The target is 7,8-dihydroneopterin aldolase from Flammeovirgaceae, an enzyme of folate biosynthesis. The binding site combines a helical surface with neighboring loops, mixing charged, polar and hydrophobic side chains. The binder is a 116-residue nanobody, numbered sequentially along its chain rather than by an antibody scheme.

Target sequence: MGKIKLDGIEFFAYHGFYKSERQVGRKFGVDLEVSTDFTKAAEEDSLEETINYEDLYKTIKTEMENPVHLLEFLANNICKKILELFPNVIEVTITLKKYNPPIGGICHSAGVTLSRSREAI

Starting nanobody: QVQLQESGGGLVQPGGSLRLSCAASGDVSSILYMGWYRQSPGKQRELVATIMATGSTSHVYSVKGRFTISRENAKNAWYLQMNSLKPEDTGVYYCHAYTENGEDSWGQGTQVTVSS

Backbone model:
């Protein structure tokens, strides 16, 4: 059982609870990790029965381009979509960060981390 | 908008083979991922196989070694070759596309029946 990770992805996007956030936009960070069996790919240098991290990135990018209000909702949607589209993913963990959040003080980022597994659905 | 049309379903004996085809039209350049789902009687629709934008393929465990997804980009089509068919493979098979806009597109489905 192996893990495939994408760390430090950044997007300019328009998610947010406040209307001004959805109008102006800001930088968001994404870390993604999926658990899968890539034994064949590791032993045979093959793309069969593994997950290409370029496809994971494209999925994240597509979902990040659709504005929502809550990071929890977005994280949940991305996790569910990864499980729906990649049949060999066993568990997915995502961390979403909103940089320079509007919380009335100096804060580098605020975010959520969510994990989902195929059996839990 | 992407429109999908399946073909190739039918009645087949156990151990037989079928090849399903999906033809895409409309905004076909927006398609990122291609796939096949099935719905067995009394069950929820389930993923069978996918082909990703990079060409990576995945198959659900129950069909691995028996079914093969493939695509023909010049025709905007993808296929499901189904070999060693079993009665539990009976169901309605739907082709599926996921687009760069985050939208799922579905065909109307084609019936596959595996019985003596």
């Amino acid at each position: 059982m192996g893990k495939i990770k994408l760390d430090g992805i950044e997007f300019f996007a328009y998610h947010g609870f406040y209307k001004s956030e959805r109008q102006v936009g800001r930088k968001f960070g994404v870390d993604l990790e999926v658990s899968t069996d890539f034994t064949k790919a590791a032993e045979e240098d093959s793309l069969e029965e593994t997950i290409n991290y370029e496809d994971l990135y494209k999925t994240i990018k597509t979902e990040m381009e659709n504005p929502v209000h809550l990071l929890e909702f977005l994280a949940n949607n991305i996790c569910k979509k990864i499980l729906e589209l990649f049949p060999n993913v066993i568990e997915v963990t995502i961390t979403l960060k909103k940089y320079n959040p509007p919380i009335g003080g100096i804060c580098h980022s605020a975010g959520v981390t969510l994990s989902r597994s195929r059996e839990a659905i | 908008q992407v429109q999908l049309q399946e073909s190739g379903g039918g009645l087949v004996q156990p151990g037989g083979s079928l090849r399903l085809s999906c033809a895409a039209s409309g905004d076909v350049s927006s398609i990122l991922y291609m796939g096949w789902y099935r719905q067995s009687p009394g069950k929820q629709r389930e993923l069978v196989a996918t082909i990703m934008a990079t060409g990576s393929t995945s198959h659900v465990y129950s069909v691995k070694g028996r079914f093969t997804i493939s695509r023909e980009n010049a025709k905007n089509a993808w296929y499901l070759q189904m070999n060693s068919l079993k009665p539990e493979d009976t169901g309605v098979y739907y082709c599926h596309a996921y687009t760069e806009n985050g939208e799922d597109s579905w065909g109307q489905g084609t019936q596959v029946t595996v019985s003596s």

Structures and outcomes alike are computed, not measured, so every verdict on binding rests on a modelled interface.

At the start, the binder's CDR1 and CDR2 loops meet target D55, T59, L85 and F86, while CDR3 reaches target T62, E63, N66 and K81. Each design modifies the incumbent, the best design so far, and is compared with it.

What happens when the binder takes Y33→R in CDR1, T54→A in CDR2 and D104→N in CDR3 together?

Result: The combination is expected to hurt. Arginine trades the tyrosine's hydrogen bonds with target D55 and T59 for bonds to the backbone of E84 and L85. Alanine cannot make threonine's side-chain bond to target D55, and uncharged asparagine loses the salt bridge with target K81. Any of these could contribute, and none is kept.

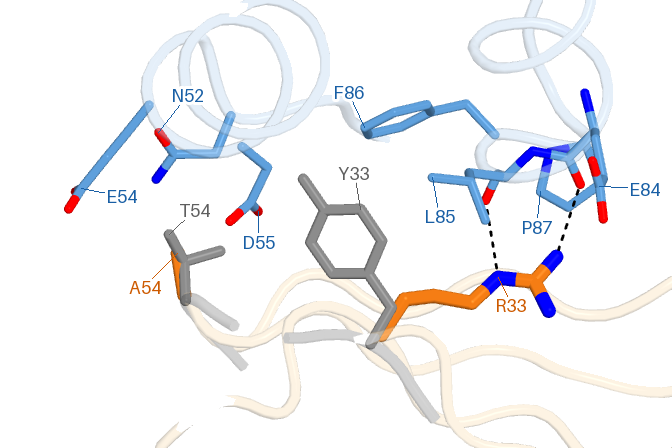
Y33→R and T54→A near target D55, E84 and L85, with old side chains gray, new ones orange and target residues blue. These views use one predicted model apiece and draw its polar contacts as dashes; the text follows the consensus of the predictions, so the two can differ.

How does S58→Q, in the binder's CDR2, fare?

Result: Predicted affinity increases. Serine only rests against target P87. Glutamine keeps that contact and adds hydrogen bonds to target N88 and the backbone of target T50, probably because its longer side chain carries an amide within reach of both loops. This design becomes the incumbent.

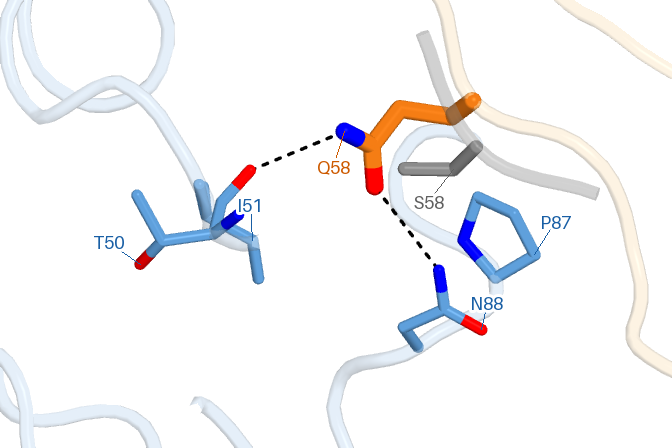
S58→Q with target T50, P87 and N88.

What does T50→Y do in the binder's CDR2?

Result: It scores below the incumbent. Threonine only grazes target L85, whereas tyrosine packs against it, but binder A53 loses its backbone hydrogen bond to target D55. The ring may be too bulky for this spot.

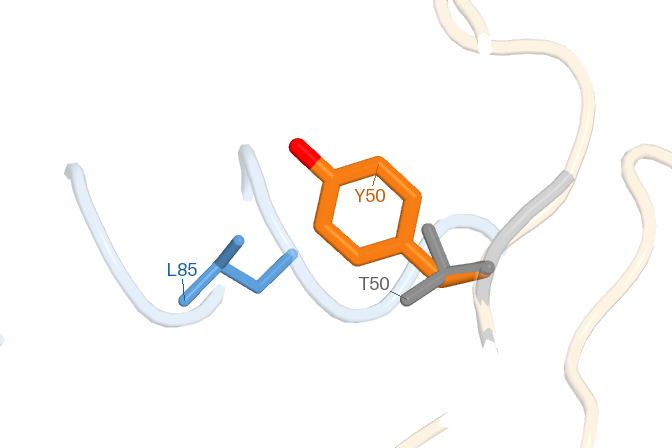
T50→Y beside target L85.

What follows from Y98→K in the binder's CDR3?

Result: The substitution is predicted to be strongly deleterious. Tyrosine lies against target T62, K81 and L85 and hydrogen-bonds to E63. With lysine, no reliable binding arrangement emerges, so its contacts cannot be read. A flexible, charged chain is probably a poor substitute for the broad ring.

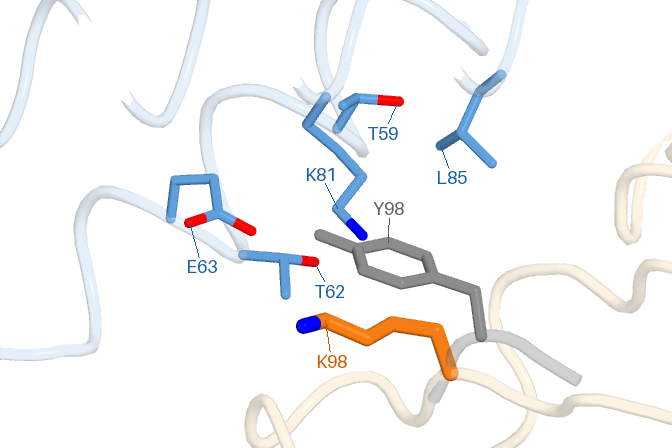
Y98→K with target T62, E63, K81 and L85.

How do the binder substitutions Y33→A, T54→S and, in CDR3, G102→A perform together?

Result: The trio is predicted to be neutral, and the incumbent stays. A33 still touches target L85 but lacks the bonds to D55 and T59. S54 retains one hydrogen bond to target D55, and A102 packs against target N66, which glycine only brushed. Binder Y37 and T50 gain bonds to target E84 and L85, so gains and losses may cancel.

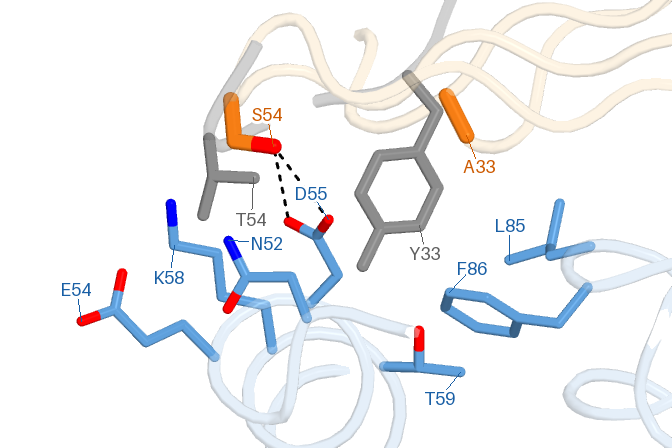
Y33→A and T54→S near target D55, T59 and L85.

What is the effect of A53→S in the binder's CDR2?

Result: Predicted affinity is essentially unchanged. Alanine packs against target K58 and bonds to D55 through its backbone. Serine hydrogen-bonds to K58 instead, while binder T54 loses its backbone bond to D55. The exchange appears even and is not adopted.

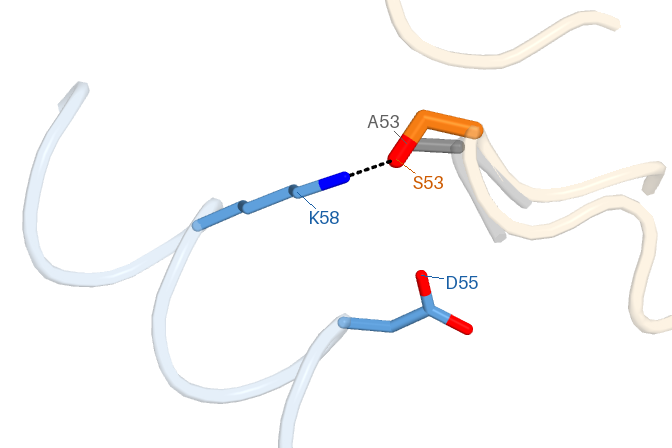
A53→S with target D55 and K58.

And A53→T at the same binder position?

Result: Threonine is computed to be unfavorable. It makes only glancing contact with target K58, and the backbone bonds from binder residues 53 and 54 to target D55 both disappear. Its branched side chain may fit poorly where the smaller alanine and serine are accommodated.

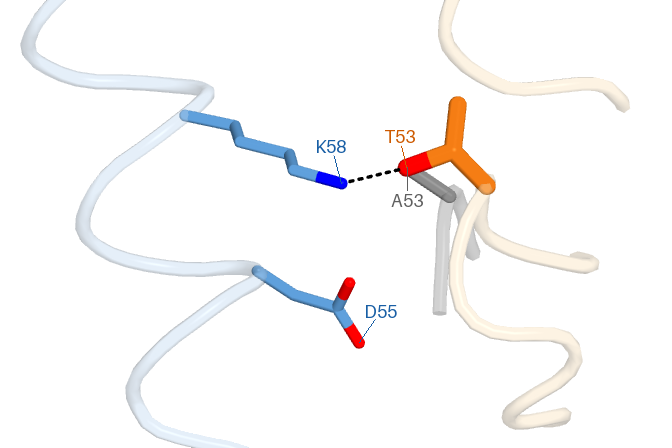
A53→T with target D55 and K58.

What does Y98→R do in the binder's CDR3?

Result: Predicted affinity decreases sharply, and the model cannot place the binder with confidence. Arginine might seem a natural partner for target E63, but the tyrosine it replaces also covers target T62, K81 and L85. Both positive residues fare badly, suggesting that this patch needs the ring, dislikes added charge near K81, or both.

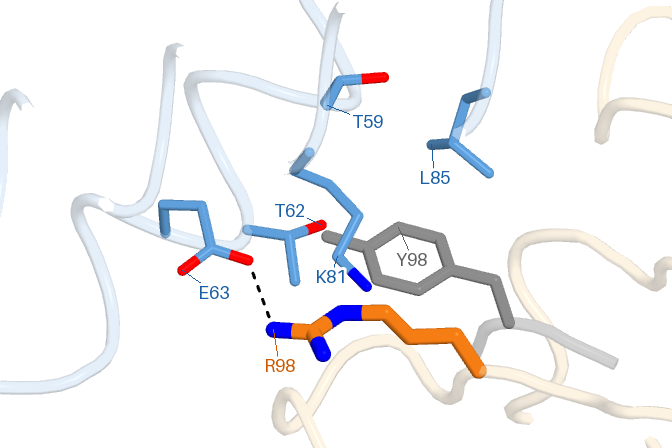
Y98→R with target T62, E63, K81 and L85.

How does the binder respond to Y33→A alone?

Result: The design scores level with the incumbent, which stays. Alanine gives up the hydrogen bonds to target D55 and T59 and scarcely reaches L85, although binder T50 gains a bond to the L85 backbone. Tyrosine's many contacts apparently overstate its importance.

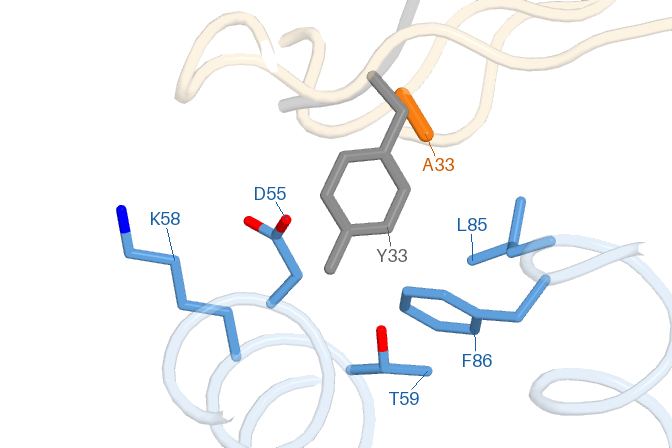
Y33→A with target D55, T59 and L85.

What comes of T50→G, which removes a binder side chain in CDR2?

Result: It is expected to make little difference and is not kept. Glycine has no lasting target contact, but threonine hardly met target L85 anyway. Binder Y33 loses its bonds to target D55 and T59, while framework residue Y37 gains one to target E84.

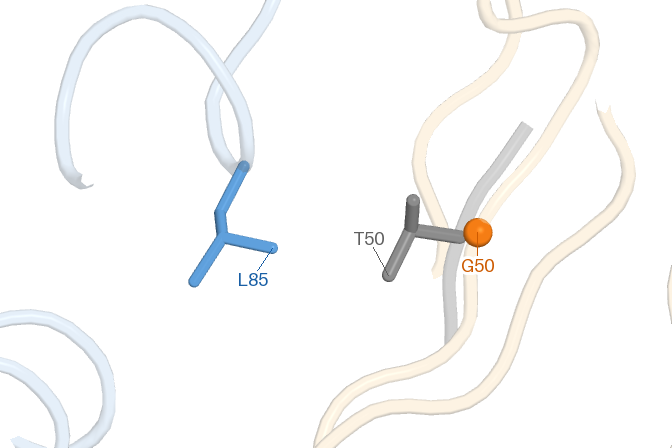
T50→G beside target L85.

What about T54→S by itself in the binder's CDR2?

Result: Serine is predicted to be neutral, leaving the incumbent in place. It preserves both the backbone and side-chain hydrogen bonds to target D55, while shedding threonine's packing against N52 and D55. The methyl group appears dispensable.

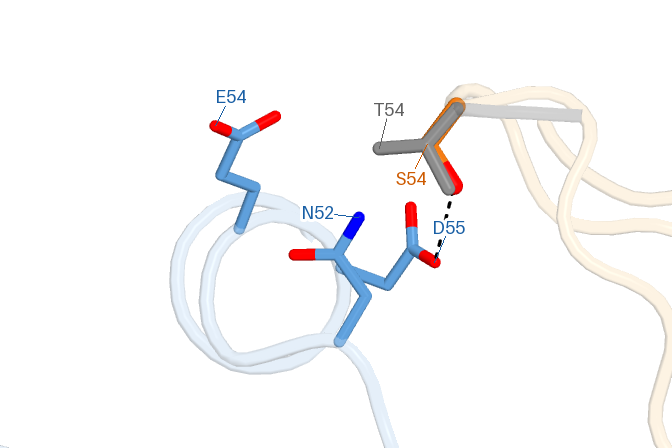
T54→S with target N52 and D55.

How does Y33→W fare in the binder's CDR1?

Result: Tryptophan is expected to hurt. It packs against target K58, T59 and L85 but loses tyrosine's hydrogen bonds, and binder A53 and T54 lose their backbone bonds to target D55. Alanine loses the same bonds without penalty, so the larger ring's bulk is the likelier cause.

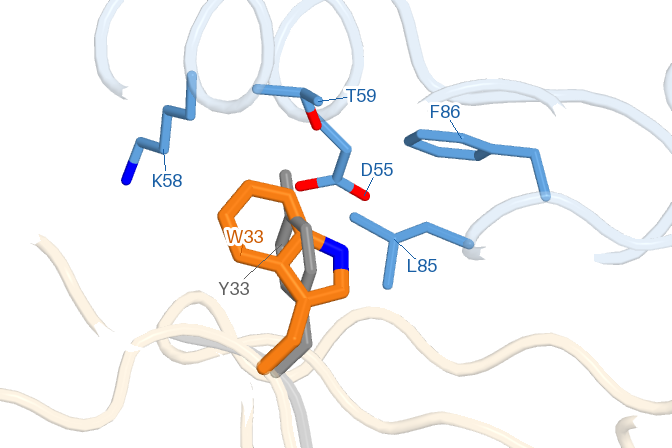
Y33→W with target D55, K58, T59 and L85.

What does M52→F do in the binder's CDR2?

Result: The substitution is computed to be favorable, giving a new incumbent. Methionine contacts target D55 and F86, and phenylalanine adds L85. A rigid aromatic ring plausibly suits this hydrophobic pair. Binder L47 and T50 also gain contacts with target L85, and binder Y33 regains a bond to the backbone of target T59.

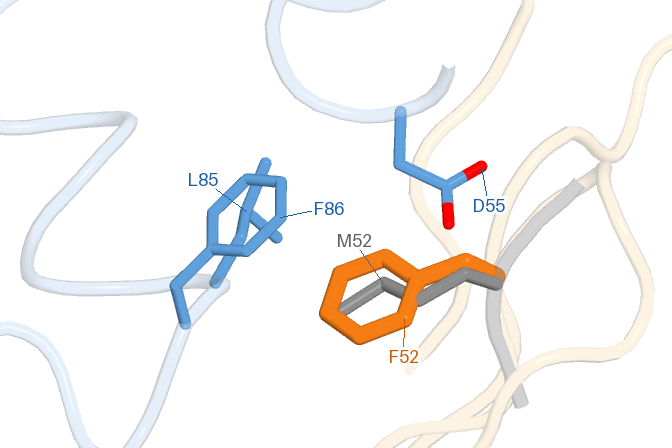
M52→F with target D55, L85 and F86.

How does T54→S behave in a binder that now carries F52?

Result: Predicted affinity again holds steady, and the incumbent stays. Serine keeps both hydrogen bonds to target D55 and drops only the packing against it, supporting the idea that a small hydroxyl side chain suffices.

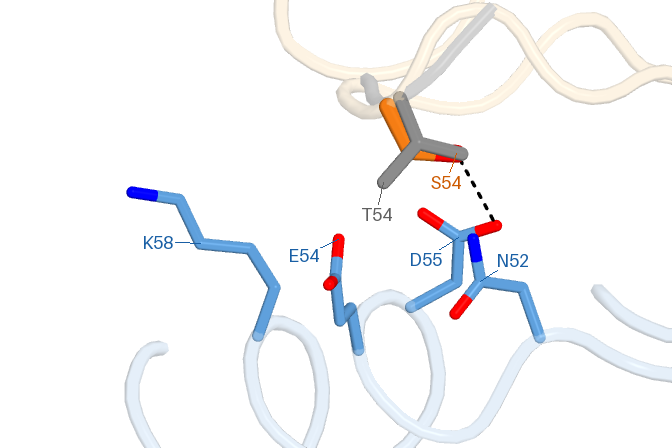
T54→S with target N52, D55 and K58.

What happens when the binder combines T50→I and T54→S in CDR2 with G102→A in CDR3?

Result: The design scores above the incumbent and replaces it. Isoleucine swaps threonine's hydrogen bond to the target L85 backbone for hydrophobic packing on that residue. S54 keeps one bond to target D55, and A102 settles against target T62, E63 and N66, which glycine only skimmed. Binder L32 and Y33 also gain packing on target K58. Since T54→S alone is neutral, the added nonpolar contact is a plausible explanation, but no single substitution can be credited.

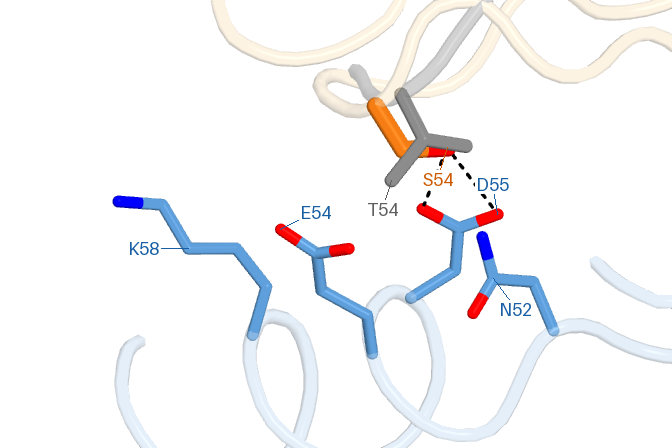
T54→S with target N52, D55 and K58.

What is the effect of I50→F in the binder's CDR2?

Result: Predicted affinity decreases by a large margin. Phenylalanine packs against target L85 just as isoleucine does, but the hydrogen bonds from binder S56 to target N52 and from binder Q58 to the backbone of target T50 vanish. Together with the tyrosine outcome, this suggests that a ring here crowds the interface.

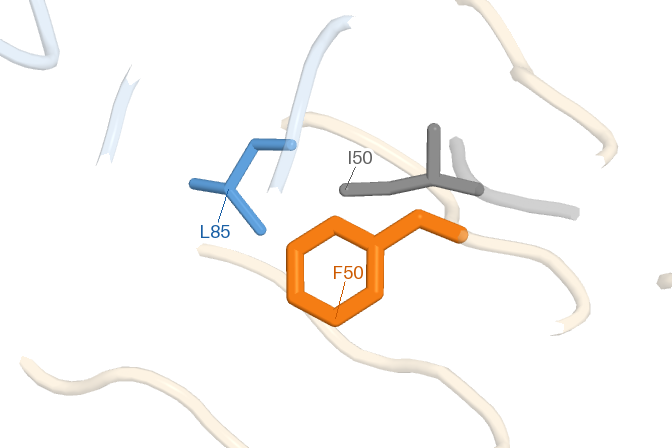
I50→F beside target L85.

The best design overall carries T50→I, M52→F, T54→S, S58→Q and G102→A. It scores far above the starting nanobody, although its predicted interface is only moderately confident.

Final nanobody: QVQLQESGGGLVQPGGSLRLSCAASGDVSSILYMGWYRQSPGKQRELVAIIFASGSTQHVYSVKGRFTISRENAKNAWYLQMNSLKPEDTGVYYCHAYTENAEDSWGQGTQVTVSS

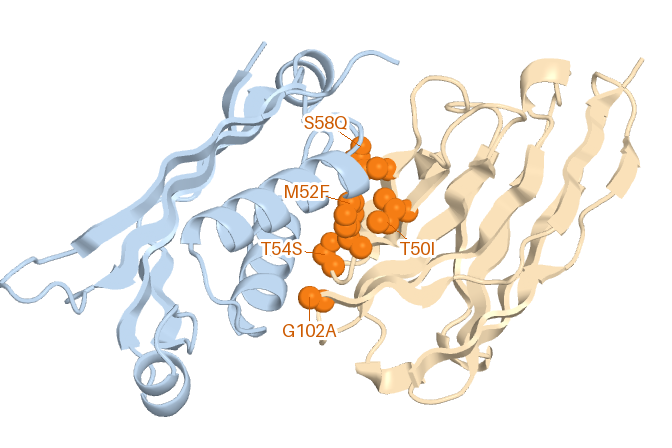
The final complex, with the target pale blue, the binder pale orange and side chains that differ from the start shown as orange spheres.

The predictions favor a binder that covers target L85 and F86 with well-fitted hydrophobic side chains and surrounds them with hydrogen bonds. Binder position 98 is best left as tyrosine, spanning target T62, E63, K81 and L85. Position 52 favors phenylalanine, and position 58 favors glutamine reaching target N88 and the T50 backbone. Serine or threonine at binder position 54 serves target D55 equally well. Binder I50, A102 and the D104 salt bridge to target K81 belong to the best design, though their separate contributions are untested.

The predictions argue against lysine or arginine at binder position 98, aromatic rings at 50, threonine at 53 and tryptophan at 33. At positions 33 and 50, a smaller side chain is tolerated while a large ring in place of the existing residue is not, so fit appears to matter more than simply touching the target.